# Fitting an antibody Fv to a charged and nonpolar patch on ThiS

This site on the sulfur carrier protein ThiS, from Enterobacterales, poses a problem of mixed chemistry. A helix presents arginine, lysine and glutamate beside leucine, while a nearby strand offers aspartate, isoleucine and backbone groups. A binder has to cover the nonpolar surface without leaving buried charges or hydrogen-bonding groups unpaired.

Target sequence: MKITVNGDEITQAEATTVLRLLEKLALNAPGTALALNASILPRTQWEHHALRDGDELVIFQAIAGG

Starting Fv: VH: QVQLQQSGTELKKPGASVKISCKATGYTVTSRYIEWIKQRPGHGLEWIGEIYAGSGVTNYNENFKGKATFTANTSSNTVYMQLSSLTSEDSAVYYCAREGKTNYLDYWGQGTLVTVSA VL: DIVMTQSQKFMSTSVGDRVSVTCKASQNIRRALAWYQEKPGQSPKTLIYSITTRHSGVPDRFTGSASGTDFTLTITNVQSEDLAEYFCQQMYMTPETFGGGTKLEIK

Backbone model:
Amino acid sequence: MKITVNGDEITQAEATTVLRLLEKLALNAPGTALALNASILPRTQWEHHALRDGDELVIFQAIAGG
Amino acid sequence: QVQLQQSGTELKKPGASVKISCKATGYTVTSRYIEWIKQRPGHGLEWIGEIYAGSGVTNYNENFKGKATFTANTSSNTVYMQLSSLTSEDSAVYYCAREGKTNYLDYWGQGTLVTVSA
Amino acid sequence: DIVMTQSQKFMSTSVGDRVSVTCKASQNIRRALAWYQEKPGQSPKTLIYSITTRHSGVPDRFTGSASGTDFTLTITNVQSEDLAEYFCQQMYMTPETFGGGTKLEIK
């Protein structure tokens, strides 16, 4: 499975969840936010959301006030 | 204490199959990925693939698709790897290892020697 | 695939010395770098993960560092029980890959 993370194409195992990917990348710190295919994915969905081939992730730190 | 206990040494003929067990104690096997690693002298360590027993998800290194198959028995807290159509190139030590919280393997089984000879 | 290269296959040292085992990744692996120790007749043991974090029970004479894609495991005050093979590993991209290993001998 090929996905894009912050513009970088990476190869990941099929059916990898968002949470597992973030843990593997060490990008699961508090305050981390995620857009999946240009839509915000709430942290509560990360554990069960399986990634698909061609998914595009943008991972960033959410700024206070938002 | 987390431990992974693997089944014992296997002597097999070419063309046979072997099933290696990896029994977890000290944690519930459904809570973490288990990785399978092949070690041959002169060839280093090769990642075979992984299983998440909590959902049944399996992932295989392309080089081992059709060779290795992972299964689990959650009631016995055990995962398995079956190697099919054995050849001399399958002679190796095979490890199971638990994926840690980030990108590492935190506990390793003791290894299972498989020898394939005529 | 990401190639992990340990260019030194063998190293010889003495008790009390300082030694460095190196590992180079063929591309950026972020912080997804771990080190393992395999003593003769034993299974691998986890030493360091995330480049610098020691696994539980690992003596502080084992330290990890990086410069870009060049990674180093440093052993200070080498002890006779440090006789082992040392492997680096990346888990950033599938397939996960290992370095070829460095055998440390104590004279």

Every structure here is computed, and every effect comes from comparing predicted interfaces, not from measurement. H: and L: mark the binder's heavy and light chains, and unprefixed residues are the target's. Numbering runs sequentially along each chain and follows no antibody scheme.

At the start, H:E35, H:E50 and H:E99 form salt bridges with R20, and H:Y33 lies against it. H:E99 and L:E96 pair with K24, L:R30 pairs with D8, and CDR-L3 runs along I10 to Q12.

## Trial 1: H:E99S + L:E96G

Predicted affinity is lower with H:E99S + L:E96G. The CDR-H3 glutamate bridges R20 and K24, and the CDR-L3 glutamate also pairs with K24. Neither replacement carries a charge, which probably leaves the helix short of partners, though the variant cannot be placed reliably.

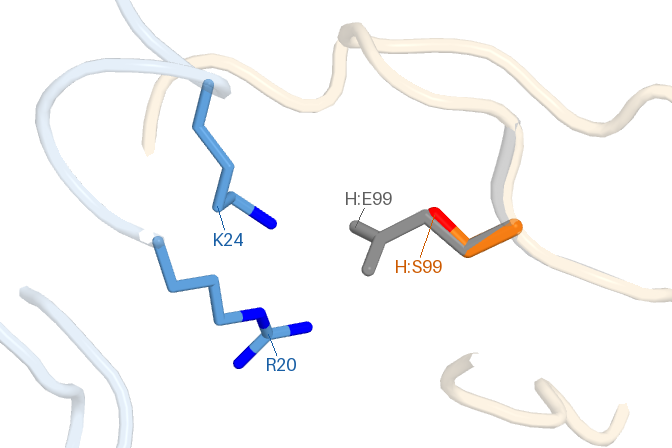
H:E99S is laid onto the earlier pose, with the old side chain gray, the new one orange and target residues R20 and K24 blue. Each close-up shows one of several predicted models, with close polar atoms joined by dashes; the text goes by what most predictions agree on, which may be fewer bonds.

## Trial 2: H:Y33E + H:E99Y

H:Y33E + H:E99Y lowers predicted affinity. The swap removes the CDR-H1 ring lying against R20 and the CDR-H3 salt bridges to R20 and K24. Its binding geometry is uncertain, but net charge is unchanged, suggesting that the placement of ring and acid matters.

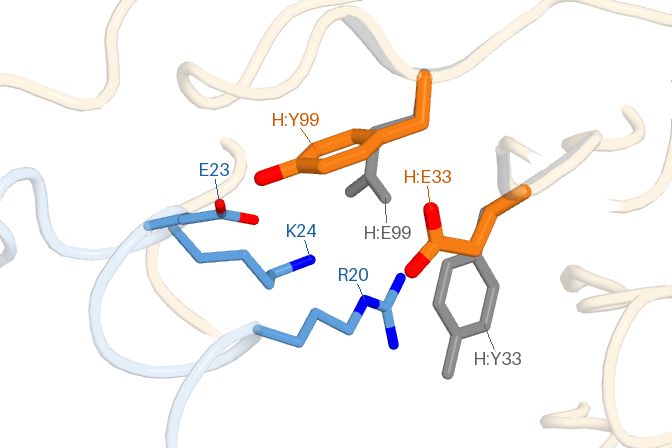
H:Y33E + H:E99Y is overlaid on the earlier pose beside R20, E23 and K24.

## Trial 3: H:V57A + L:Y92R

With H:V57A + L:Y92R, predicted affinity falls. The CDR-H2 valine touches A15, while the CDR-L3 tyrosine covers I10 and L25 and hydrogen-bonds to Q12 through its backbone. Either substitution could cost nonpolar contact, and no dependable pose emerges to distinguish them.

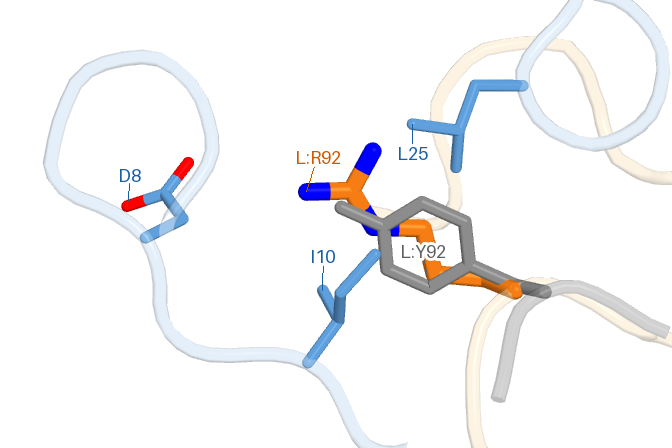
L:Y92R is shown with D8, I10 and L25.

## Trial 4: L:Y92R

L:Y92R alone also gives lower predicted affinity, so it is unfavorable without any change at H:V57. The new contacts are unresolved, but a flexible cation is plausibly a poorer cover for I10 and L25 than an aromatic ring.

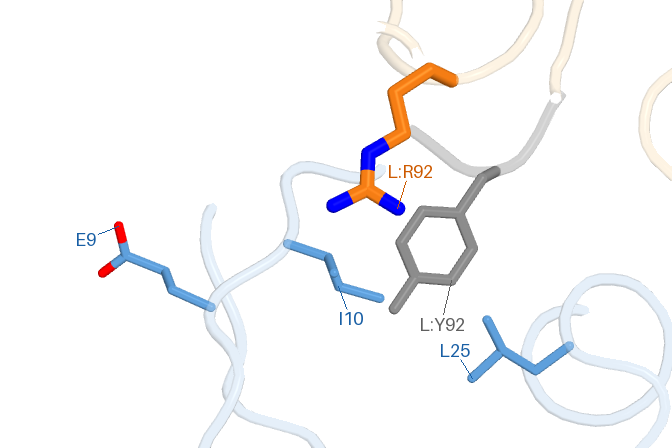
L:Y92R appears with E9, I10 and L25.

## Trial 5: H:N59R + L:A32S

Predicted affinity drops with H:N59R + L:A32S. The CDR-H2 asparagine rests on A13 and hydrogen-bonds to the E14 backbone, while the CDR-L1 alanine only grazes K24. Arginine adds bulk and charge, and serine adds polarity. With no trustworthy pose, either could be responsible.

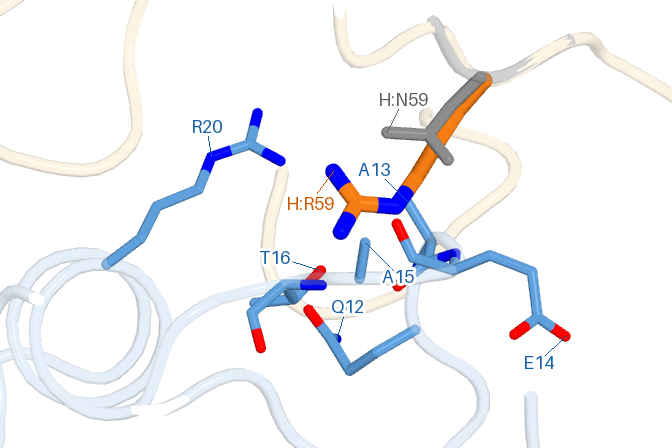
H:N59R is superimposed on the earlier pose near Q12 to T16 and R20.

## Trial 6: H:N59D + L:Y92N

H:N59D + L:Y92N has lower predicted affinity, and its placement is uncertain. Aspartate lacks the amide donor that may bond to the E14 backbone, and asparagine offers I10 and L25 little nonpolar surface. Both losses could contribute.

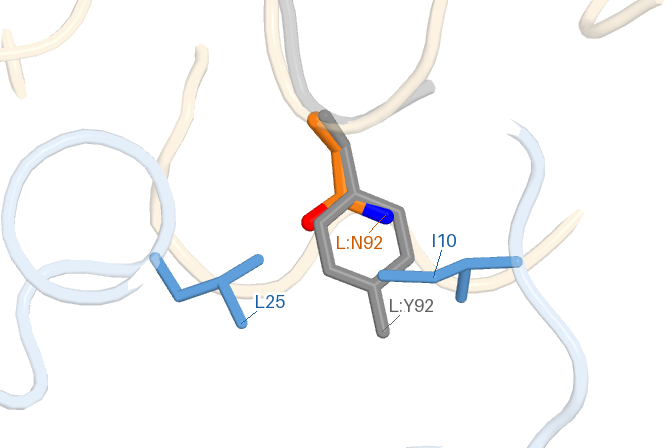
L:Y92N is laid onto the earlier pose beside I10 and L25.

## Trial 7: H:V57R + H:N59L

For H:V57R + H:N59L, predicted affinity is lower, so the starting Fv remains the best design so far. Arginine puts charge where valine meets A15, and a leucine side chain cannot hydrogen-bond to E14. These explanations are tentative because the variant has no settled pose.

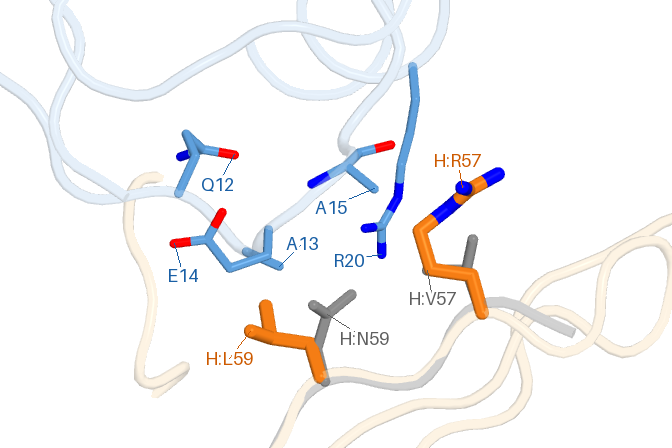
H:V57R + H:N59L is overlaid on the earlier pose near Q12 to A15 and R20.

## Trial 8: L:M93S + L:T94D

Predicted affinity is higher with L:M93S + L:T94D, and both substitutions carry forward. In CDR-L3, serine keeps methionine's contact with I10 and adds a hydrogen bond to the T11 backbone. Aspartate retains the backbone pairing with T11, gives up packing against Q12 and gains a salt bridge to K24. L:Y92 now also touches and hydrogen-bonds to D8.

Together these gains appear to outweigh three heavy-chain losses: the H:E35 bridge to R20, the H:V57 contact with A15 and the H:N59 bond to E14.

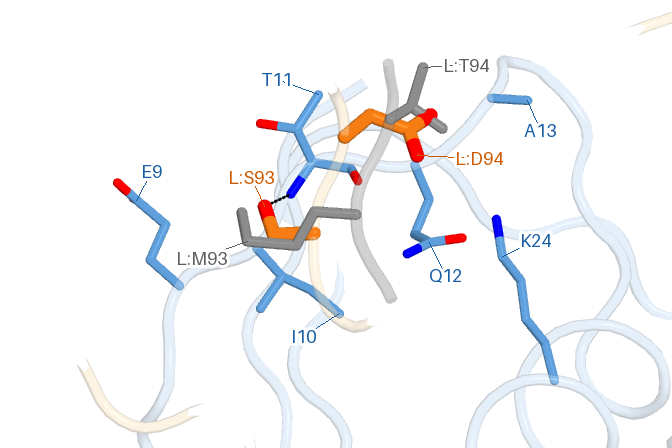
L:M93S + L:T94D is shown with E9 to A13 and K24.

## Trial 9: H:Y33L + L:S50G

H:Y33L + L:S50G gives far lower predicted affinity. The tyrosine lies against R20, whereas the CDR-L2 serine only skims A26. Losing a flat ring suited to arginine is a plausible cause, but the substitutions come together and the new geometry is unreliable.

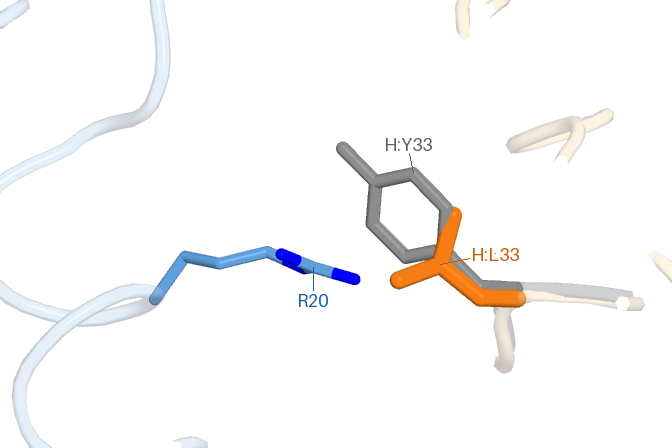
H:Y33L is laid onto the earlier pose beside R20.

## Trial 10: L:M91V

L:M91V leaves predicted affinity essentially unchanged and is not kept. Both side chains contact K24 from CDR-L3. H:N103 gains a hydrogen bond to E23, and H:Y104 touches K24 and bonds to its backbone, yet these additions bring no net benefit.

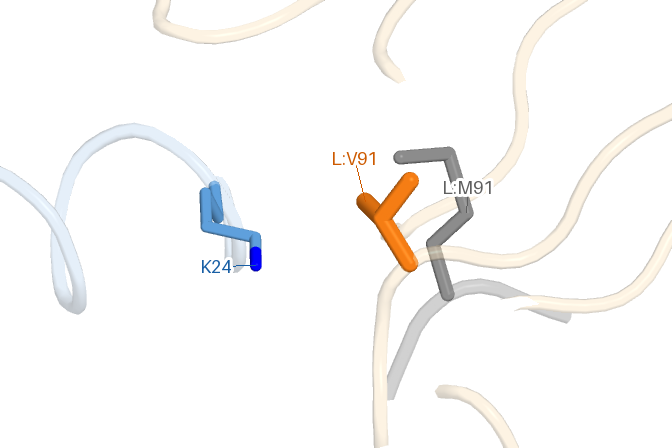
L:M91V is shown next to K24.

## Trial 11: H:E99P + L:R30P

Predicted affinity declines with H:E99P + L:R30P. The pair removes salt bridges to R20 and D8, and prolines may also distort CDR-H3 and CDR-L1. The modelled complex is too uncertain to separate these effects.

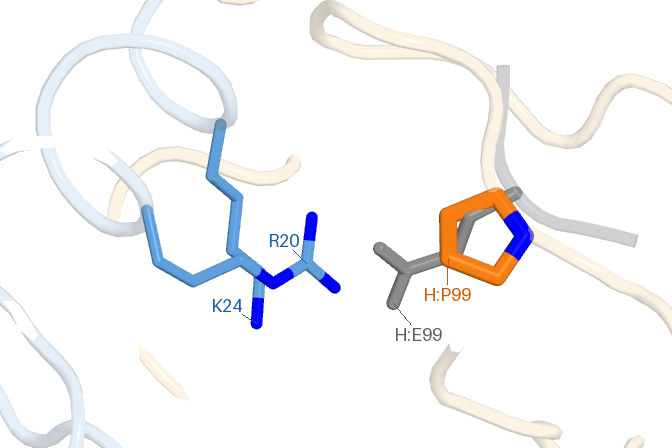
H:E99P appears with R20 and K24.

## Trial 12: H:Y104R + L:R31M

With H:Y104R + L:R31M, predicted affinity is far higher, and this becomes the best design so far. Neither position, in CDR-H3 and CDR-L1 respectively, holds a steady target contact before or after. The one gain is a backbone-to-backbone hydrogen bond between H:K101 and K24. Altered loop shape or charge distribution may contribute, but the contacts do not explain so large an effect.

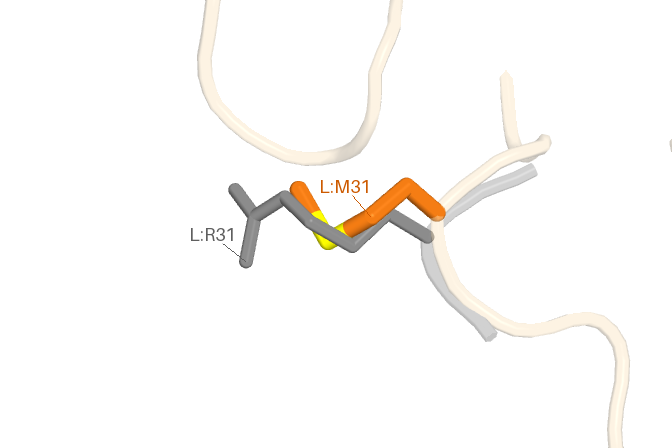
L:R31M is shown with no target residue near enough to draw.

## Trial 13: H:V57Y + H:N59M

H:V57Y + H:N59M lowers predicted affinity. Where valine only brushes E14, tyrosine covers A13 and E14 and bonds to the E14 backbone. However, methionine gives up asparagine's A13 contact and scarcely reaches T11, and H:E50 loses its salt bridge to R20. The added loop contacts apparently fail to repay those losses.

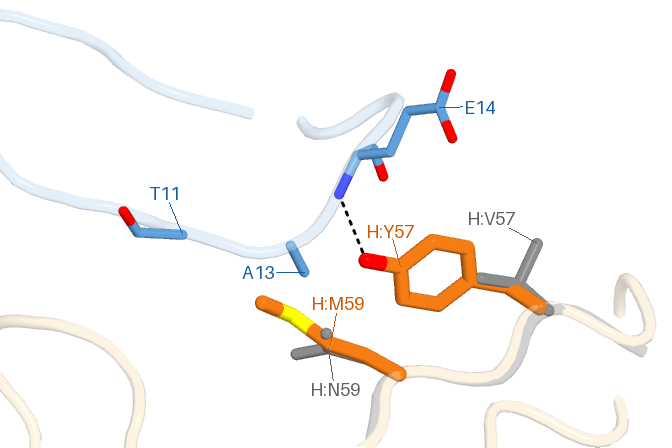
H:V57Y + H:N59M is shown near T11, A13 and E14, with the old binder laid onto the new pose.

## Trial 14: H:V57L + L:M91V

Predicted affinity rises with H:V57L + L:M91V, and both are kept. Leucine reaches A15, while L:V91 maintains contact with K24 and adds a hydrogen bond from its backbone to Q12. L:A32 meets L25, and the L:D94 bridge to K24, which had lapsed, returns. H:K101 loses its bond to K24, and H:T102 releases E23 and A26.

Since L:M91V alone is neutral in trial 10, the gain may come from leucine, from the pairing or from the changed background.

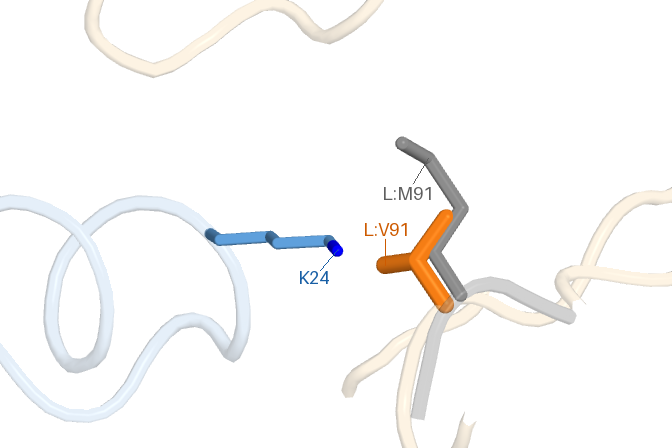
L:M91V is drawn beside K24.

## Trial 15: L:S50Y

L:S50Y yields lower predicted affinity. Serine hardly reaches A26, whereas tyrosine rests on it and bonds to the E23 backbone. L:M31 also gains contact with A26, and L:D94 bonds to the A13 backbone. But L:A32 leaves L25, L:V91 loses its Q12 bond and L:Y92 stops packing against D8. The large ring may be nudging the light chain away from more useful contacts.

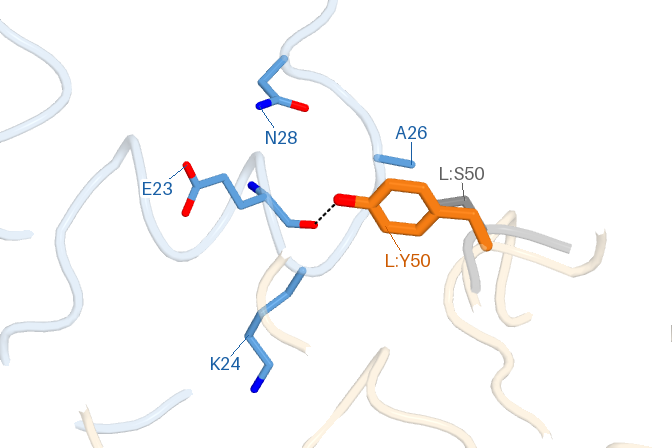
L:S50Y appears with E23, K24, A26 and N28.

## Trial 16: L:S50G

L:S50G raises predicted affinity and carries forward. Glycine, like serine, makes only marginal contact with A26, but L:M31 now reaches L27. Removing the side chain may let CDR-L1 settle against this nonpolar loop, consistent with tyrosine crowding it. The result also points to H:Y33L as the likelier liability in trial 9, although the backgrounds differ.

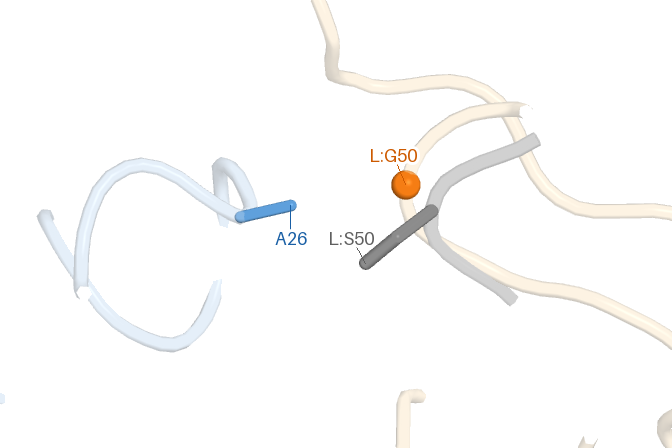
L:S50G is shown beside A26.

## Trial 17: L:V91M + L:D94T

L:V91M + L:D94T restores two starting residues, and predicted affinity is lower. Methionine still touches K24, but the backbone bond to Q12 disappears. Threonine keeps the backbone pairing with T11 and adds another bond there, yet cannot form the K24 salt bridge. Contacts gained by H:L57 with A15 and by H:T102 with A26 and N28 apparently do not compensate.

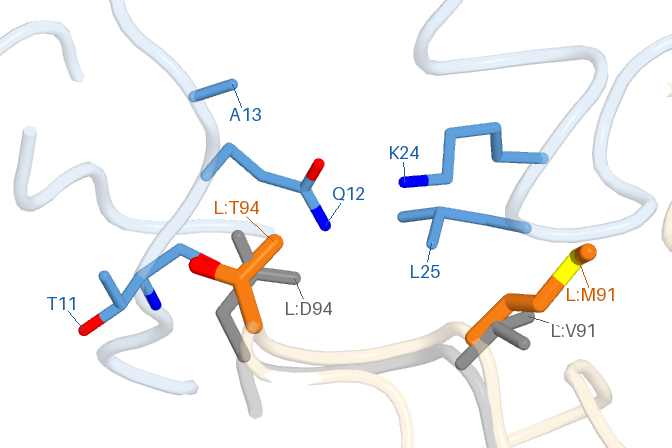
L:V91M + L:D94T is shown with T11 to A13, K24 and L25.

## The final design

The overall best is the design from trial 16, carrying H:V57L + H:Y104R + L:R31M + L:S50G + L:M91V + L:M93S + L:T94D. Its predicted affinity is far higher than that of the starting Fv, and its interface is modelled with confidence.

Final Fv: VH: QVQLQQSGTELKKPGASVKISCKATGYTVTSRYIEWIKQRPGHGLEWIGEIYAGSGLTNYNENFKGKATFTANTSSNTVYMQLSSLTSEDSAVYYCAREGKTNRLDYWGQGTLVTVSA VL: DIVMTQSQKFMSTSVGDRVSVTCKASQNIRMALAWYQEKPGQSPKTLIYGITTRHSGVPDRFTGSASGTDFTLTITNVQSEDLAEYFCQQVYSDPETFGGGTKLEIK

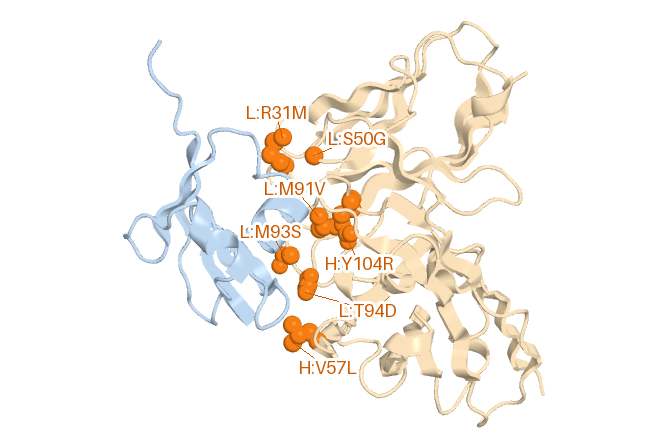
The final complex shows the target in pale blue, the binder in pale orange and the side chains that differ from the start as orange spheres.

## What this target wants from a binder

The predictions favor acids around the helix's positive charges: H:E50 and H:E99 for R20, with aromatic H:Y33 alongside, and L:D94 and L:E96 for K24. Along the strand, they favor cationic L:R30 opposite D8, aromatic L:Y92 across I10 and L25, and a CDR-L3 that hydrogen-bonds to T11 and Q12, with compact L:V91 and small, polar L:S93.

Near L25 to L27, the preferred arrangement is nonpolar contact from L:M31 and L:A32, with L:G50 leaving room. L:M31 with H:R104, and H:L57 with L:V91, are supported as pairs, with no individual benefit established.

The predictions disfavor removing the salt-bridging residues, replacing either interface tyrosine or putting a large ring at L:G50. Every pair that replaces H:N59 also fares worse. Added contacts at the edge are no guarantee of higher predicted affinity, particularly when central ones are lost.